# Side-chain choices in a minibinder against a putative Burkholderiaceae endonuclease

## The target and its site

The target is a putative endonuclease from Burkholderiaceae, and the sequence used here may be one domain of the protein.

Target sequence: MSCANTILFGAVRKRHADMAWHLYLIECANGSIYTGIAVDVQARYAKHVDGTGARYTRAHKPVRLLATFTMADRSTACRTEYRVKRLPAHEKRALAQGLRALPDTSPDSCACPKAAT

The binder is a helical miniprotein of 78 residues.

Starting design: DPFLREVRRLLRELERDEARLPRGSEDWQNAEFFASAARVYLNQAEAARSDPETFYDHLNHAADAIETYARIRRRRQQ

A model of the two together, with the target as the first chain:
């Protein structure tokens, strides 16, 4: 289908209707790393910026997008978000740099010895 | 790929605009965020160049980041 190649040069255009879920890592002004999930990371973030409000405190203001990861589906995105949020900051940075893989969140991966469940 | 070249060119323009802005200003903070977003997506497109659907998906996201910045910038300049 040649419509996919109708991306306008010199003009930016939106993507198709169906978009995958993404996990993203954002560095905040206080040096912390925020973990989130969204279908459209740009749109979710742009609302705060475009609104010009004082929504973010200085400490929580996003400064940089560090990485995004395409998720197989929403459930996988949610489980992965939970695991990544609990990583120490240096592991989140390693993840953003491609120096480690996302945590395995498949149900069969719960040979997790430290879990007292 | 002509779209990849165009996105790279636009990102360089964004980066030049960032360099002229007062560090710490709201305009600078917007530029820094959307430049970093575009860079992330461009790196992902480079890594996915053997998968055309993923490649163009990432390029579209990079272009979206740049467009969003341009739209915000234009509103703030008048």
């Amino acid at each position: 289908m040649s419509c996919a190649n109708t991306i306008l040069f010199g003009a930016v255009r939106k993507r198709h209707a169906d978009m995958a879920w993404h996990l993203y890592l954002i560095e905040c002004a206080n040096g912390s790393i925020y973990t989130g999930i969204a279908v459209d990371v740009q749109a979710r973030y742009a609302k705060h910026v475009d609104g010009t409000g004082a929504r973010y405190t200085r400490a929580h203001k996003p400064v940089r997008l560090l990485a995004t990861f395409t998720m197989a589906d929403r459930s996988t995105a949610c489980r992965t978000e939970y695991r990544v949020k609990r990583l120490p900051a240096h592991e989140k940075r390693a993840l953003a740099q491609g120096l480690r893989a996302l945590p395995d969140t498949s149900p069969d991966s719960c040979a997790c010895p430290k879990a007292a469940t | 790929d002509p779209f990849l070249r165009e996105v790279r060119r636009l990102l360089r323009e964004l980066e030049r605009d960032e360099a002229r802005l007062p560090r710490g200003s709201e305009d600078w903070q917007n530029a820094e965020f959307f430049a970093s977003a575009a860079r992330v997506y461009l790196n992902q497109a480079e890594a996915a160049r053997s998968d055309p659907e993923t490649f163009y998906d990432h390029l579209n996201h990079a272009a979206d980041a740049i467009e969003t910045y341009a739209r915000i910038r234009r509103r703030r300049q008048q």

Every structure and binding change described here comes from a computational prediction, and none has been measured.

The site combines a target strand around V63 to T68, a helix carrying Q42, Y45 and V49, and neighbouring loops. Binder helix 2 lies along the strand, where its S36 and Q44 hydrogen-bond to the backbone. Binder F33 sits against target I26, Y45, P62 and R64, while helix 3 reaches the loop residue R15.

Each variant is made from, and compared with, the current lead, meaning the best design so far. At first this is the starting design.

## F3W

Binder F3, in helix 1, grazes target F9. Enlarging it to tryptophan leaves predicted binding about the same, so the mutation is not kept. W3 brushes target L8 instead, and trading one marginal contact for another probably matters little.

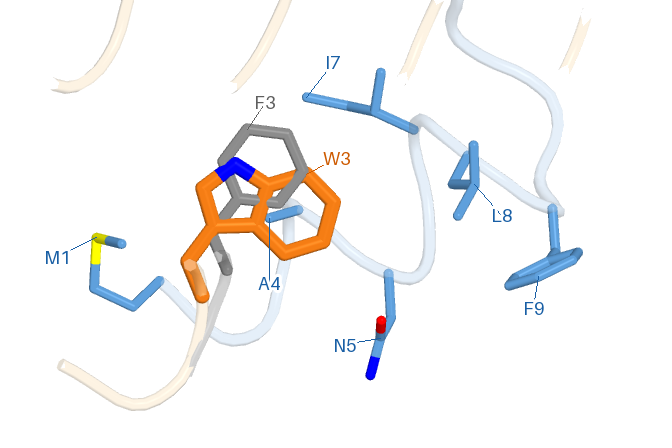
F3W near target L8 and F9, with the old side chain in gray, the new one in orange and target residues in blue. Dashes in these pictures mark polar contacts in a single prediction; only those that persist from model to model count as bonds in the text.

## H61E

Glutamate replaces binder H61, a helix 3 residue in light contact with target R15, H22 and Q42. The mutation is predicted to impair binding and is dropped. The model cannot place this variant reliably. One possibility is that a carboxylate loses water here without adequate compensation, despite the nearby arginine.

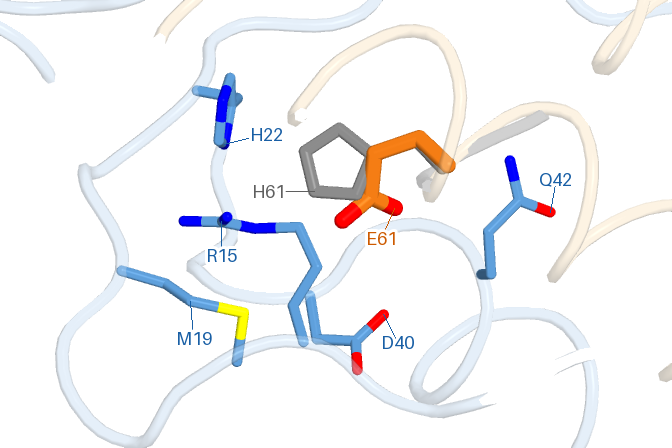
H61E, with the variant laid onto the earlier pose, near target R15, H22, D40 and Q42.

## E32N

Binder E32, in helix 2, rests against target R64 and forms a salt bridge with it. With asparagine here, the modelled interaction is essentially unchanged, and the current lead stands. N32 hydrogen-bonds to the backbone of target V63, while binder Q29 loses its hydrogen bond to target K61. The salt bridge appears replaceable, as surface ion pairs often are.

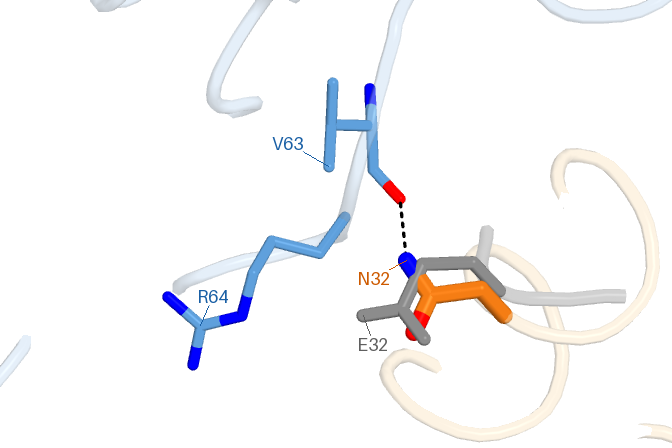
E32N beside target V63 and R64.

## E32Y and N60A

This variant puts tyrosine in place of binder E32, the partner of target R64, and alanine in place of helix 3 residue N60, which leans on target R15. By the model, it is about as likely to bind as the current lead, and neither mutation is retained. The binder shifts, with Y32 against target V63 and R64, and A60 against target V12. New packing may offset what is lost, but the two effects cannot be separated.

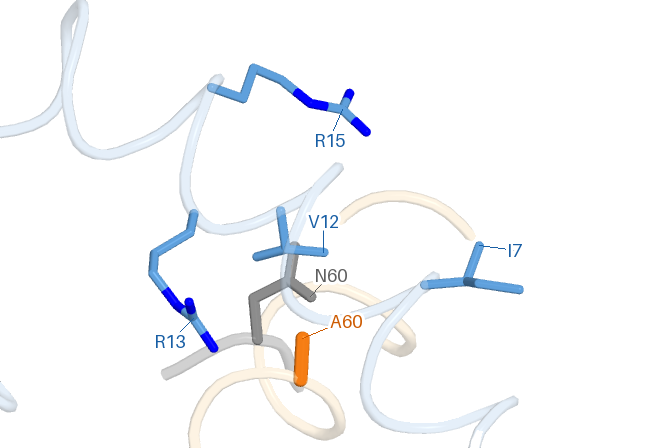
N60A with target V12, R13 and R15.

## Q44N

Binder Q44, in helix 2, hydrogen-bonds to both the backbone and side chain of target T68. Asparagine offers the same amide on a chain one methylene shorter. The modelled interaction gets much stronger, and this variant becomes the current lead.

N44 makes the same kinds of hydrogen bond to T68, so local contacts do not explain the gain. A shorter reach may seat the whole binder differently. Consistent with that, binder F3 now lies against target V12 and R13.

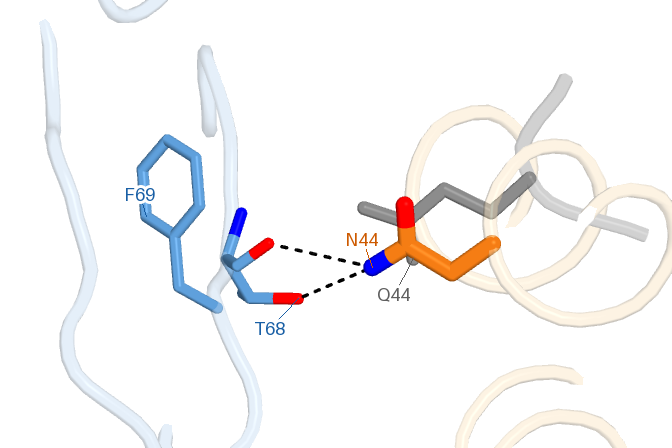
Q44N beside target T68 and F69.

## F3M

Flexible methionine replaces the binder F3 ring that contacts target V12 and R13. Predicted binding hardly moves, and phenylalanine stays. M3 only skims target F9, binder L10 loses its packing with that residue, and binder N44 loses its bond to the target T68 backbone. These contacts seem dispensable in this setting.

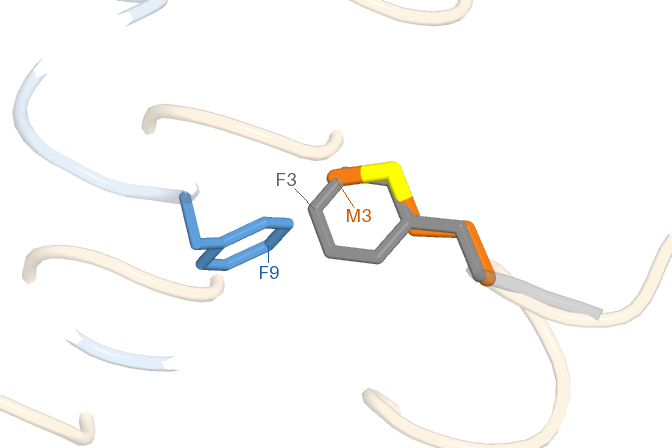
F3M near target F9, with the old binder laid onto the new pose.

## Y56I and R75L

Both mutations put aliphatic side chains on binder helix 3. Y56 has no consistent target partner, whereas R75 forms a salt bridge with target D50. The variant is far less likely to bind, by the model, and is set aside. No dependable pose emerges. Losing the salt bridge is a plausible cause, but neither mutation is tested alone.

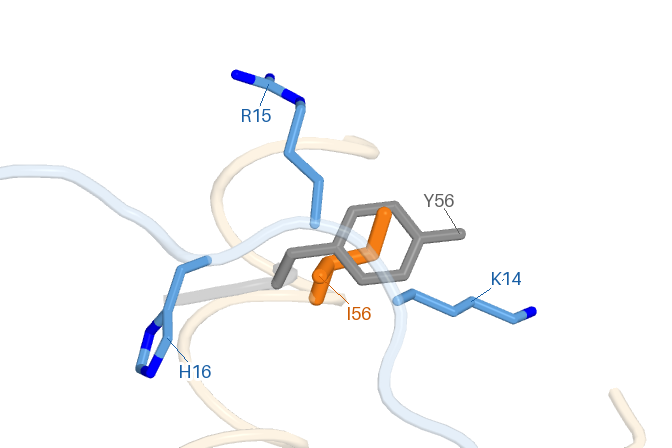
Y56I near target K14, R15 and H16.

## D17E

Binder D17, in helix 1, makes glancing contact with target M1. Lengthening it to glutamate has little effect on the modelled interaction, and the current lead is unchanged. E17 just reaches target C3, suggesting that either acid suits this peripheral position.

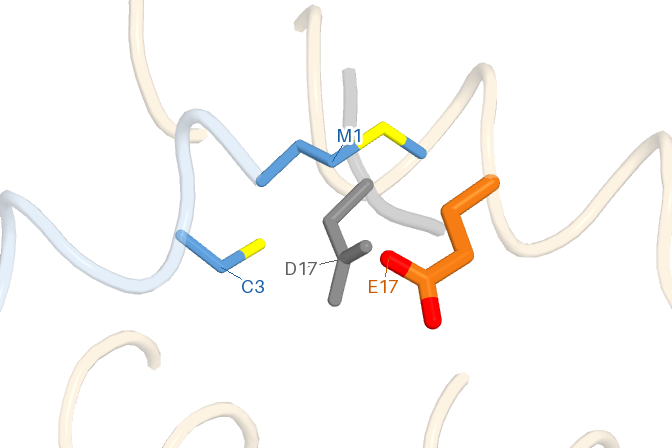
D17E near target M1 and C3.

## N60D

In the current lead, binder N60 lightly touches target K14. Aspartate keeps nearly the same shape but adds a negative charge. This is predicted to impair binding severely, so asparagine remains. The variant has no trustworthy pose to inspect. Aspartate lacks the amide's hydrogen-bond donor and is costlier to strip of water, which could matter against the loop's backbone even with basic side chains nearby.

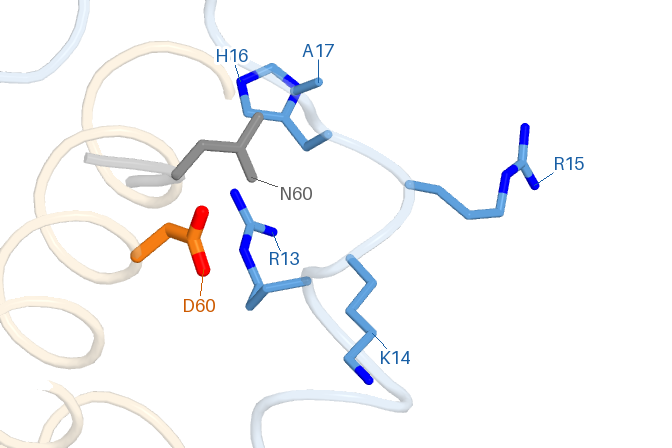
N60D beside the target loop from R13 to A17.

## E13Q

Glutamine removes the charge from binder E13, a helix 1 residue that grazes target C3. The model finds binding about equally likely, and the mutation is not carried forward. Q13 has no persistent target contact, so the charge here probably contributes little.

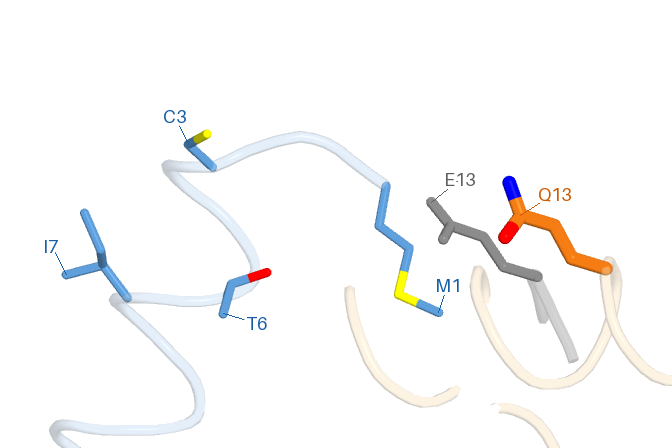
E13Q with target M1, C3, T6 and I7.

## N60Y

Binder N60, at the edge of target K14, now becomes a bulky tyrosine. The modelled interaction gets much weaker, and the current lead stays. The binder's placement is uncertain, but the ring may crowd the loop. Since alanine was tolerated earlier, albeit alongside E32Y and before Q44N, a small, uncharged side chain best fits all the results here.

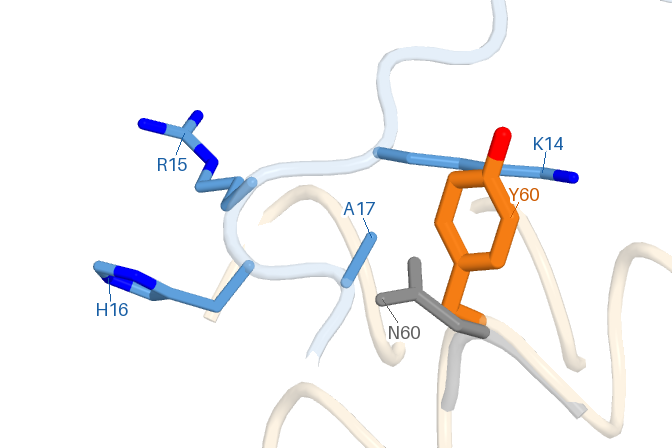
N60Y, with the variant laid onto the earlier pose, beside target K14 to A17.

## N30D

Binder N30, in helix 2, hydrogen-bonds to target Y45 and sits against target V49. Changing it to aspartate makes binding far less likely, by the model, and the mutation is discarded. No convincing arrangement of the complex is found. The likely difficulty is a charge pressed against a largely nonpolar face of the target helix.

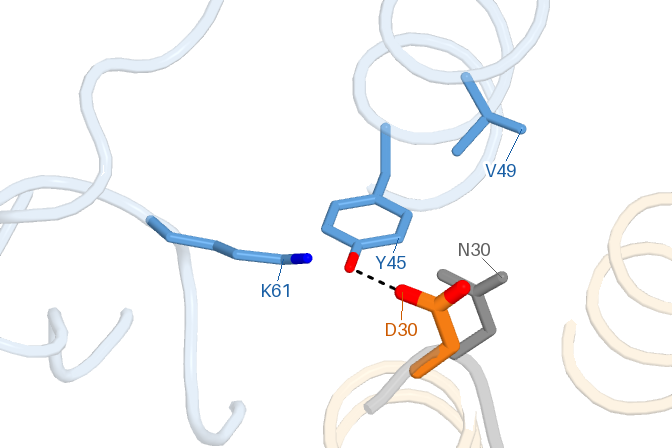
N30D with target Y45, V49 and K61.

## F3W in the Q44N background

Tryptophan again replaces binder F3, which this time starts out against target V12 and R13. Predicted binding falls sharply, and F3 is retained. The model settles on no clear pose. The larger ring probably had room in the starting design but lacks it once position 3 lies close to the loop. Tolerance in one background need not transfer to another.

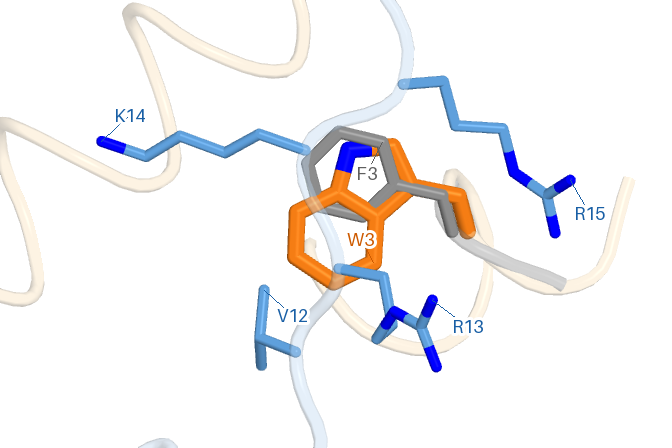
F3W, with the variant laid onto the earlier pose, near target V12 to R15.

## R74E

This mutation reverses the charge of binder R74, a helix 3 residue that only brushes target A4. It is predicted to impair binding greatly and is not kept. The variant cannot be positioned with confidence, and so slight a contact does not explain the loss. Altered electrostatics, within the binder or toward the target, may be responsible.

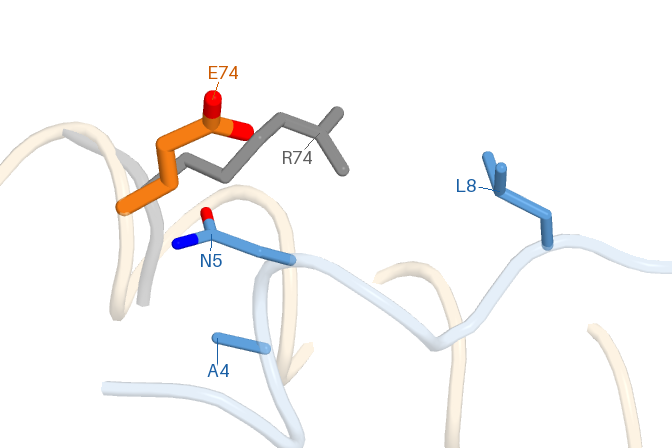
R74E near target A4, N5 and L8.

## D64T

Binder D64, in helix 3, lies close to another negative charge, target D40. With neutral threonine in its place, the modelled interaction holds steady, and the current lead keeps aspartate. T64 makes faint contact with target Q42. Either the repulsion is mild or its relief is offset, perhaps by threonine's poor fit to a helix.

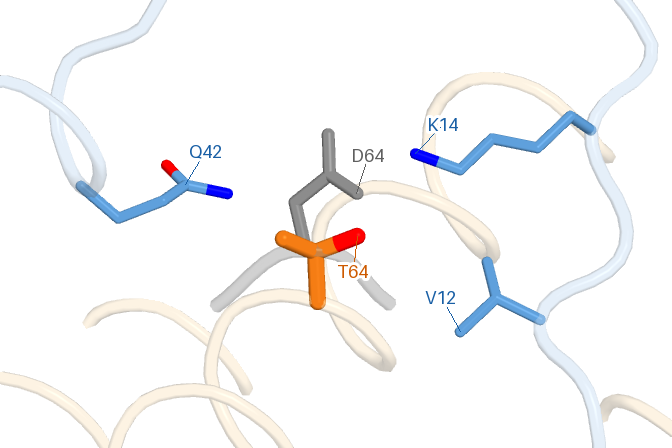
D64T with target V12, K14 and Q42.

## E53R

Binder E53, in helix 3, has no stable contact with the target, and arginine reverses its charge. The variant is more likely to bind, by the model, and becomes the current lead, carrying Q44N with it.

R53 forms a salt bridge with target D18. Elsewhere, binder Y56 gains a hydrogen bond to target K14, and binder P2 and L10 settle against target V12 and L8, respectively. The complementary charge plausibly helps hold the target's N-terminal loop against the binder.

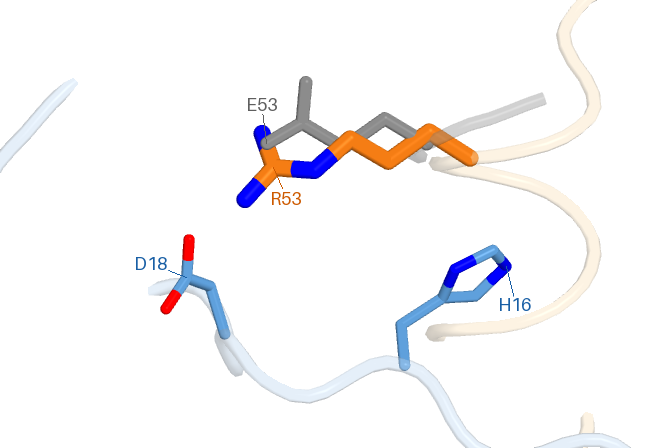
E53R beside target H16 and D18.

## Y41F and T54L

Binder Y41, in helix 2, rests on target T68, and phenylalanine removes its hydroxyl. Binder T54, in helix 3, has no regular partner and becomes leucine. Together the mutations are predicted to improve binding, and both join the current lead.

F41 nestles among target V41, L65 and T68, while L54 meets target T70. Binder F33 adds contact with target V63, and binder H61 packs against target V41 and hydrogen-bonds to its backbone. Binder D17 and F34 lose their packing with target M1 and A46, respectively. A closer nonpolar fit probably outweighs those losses, although neither mutation can be credited alone.

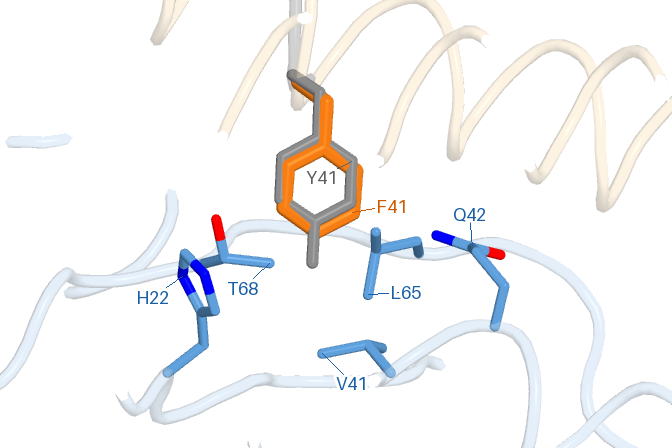
Y41F among target H22, V41, Q42, L65 and T68.

## The design with Y41F, Q44N, E53R and T54L

This last lead ranks highest in the series. By the model, it is far more likely to bind than the starting design, and its interface is predicted with confidence.

Final design: DPFLREVRRLLRELERDEARLPRGSEDWQNAEFFASAARVFLNNAEAARSDPRLFYDHLNHAADAIETYARIRRRRQQ

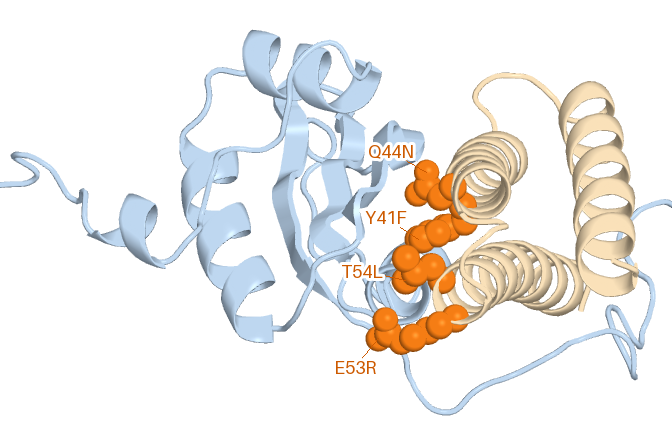
The whole final complex, with the target in pale blue, the binder in pale orange and side chains that differ from the start as orange spheres.

## What this target wants from a binder

The predictions favor a binder whose helix 2 combines nonpolar packing with hydrogen bonds along the target strand. Binder F33, A37, V40 and F41 supply the packing, while S36 bonds to the backbone of target L65. At binder position 44, facing target T68, the shorter amide is strongly preferred. Phenylalanine at 41 and leucine at 54 are supported as a pair.

Around this core, the favored design pairs binder R53 with target D18, binder R71 and R75 with target D50, and binder D64 and E67 with target R13. Nonpolar binder residues F3, V7, L10 and I66 gather around target F9. Binder N60 offers a compact, neutral amide to target R13 and K14, and binder H61 bonds to the backbone of target V39 and V41.

The predictions argue against acids at binder positions 30, 60, 61 and 74, tyrosine at 60, tryptophan at 3 once it lies against the loop, and the combination of Y56I and R75L. Binder positions 13, 17, 32 and 64 tolerate the substitutions tried. Light contact alone is a poor guide to such freedom, since changing charge or size at an apparently marginal position can sharply weaken the modelled interaction.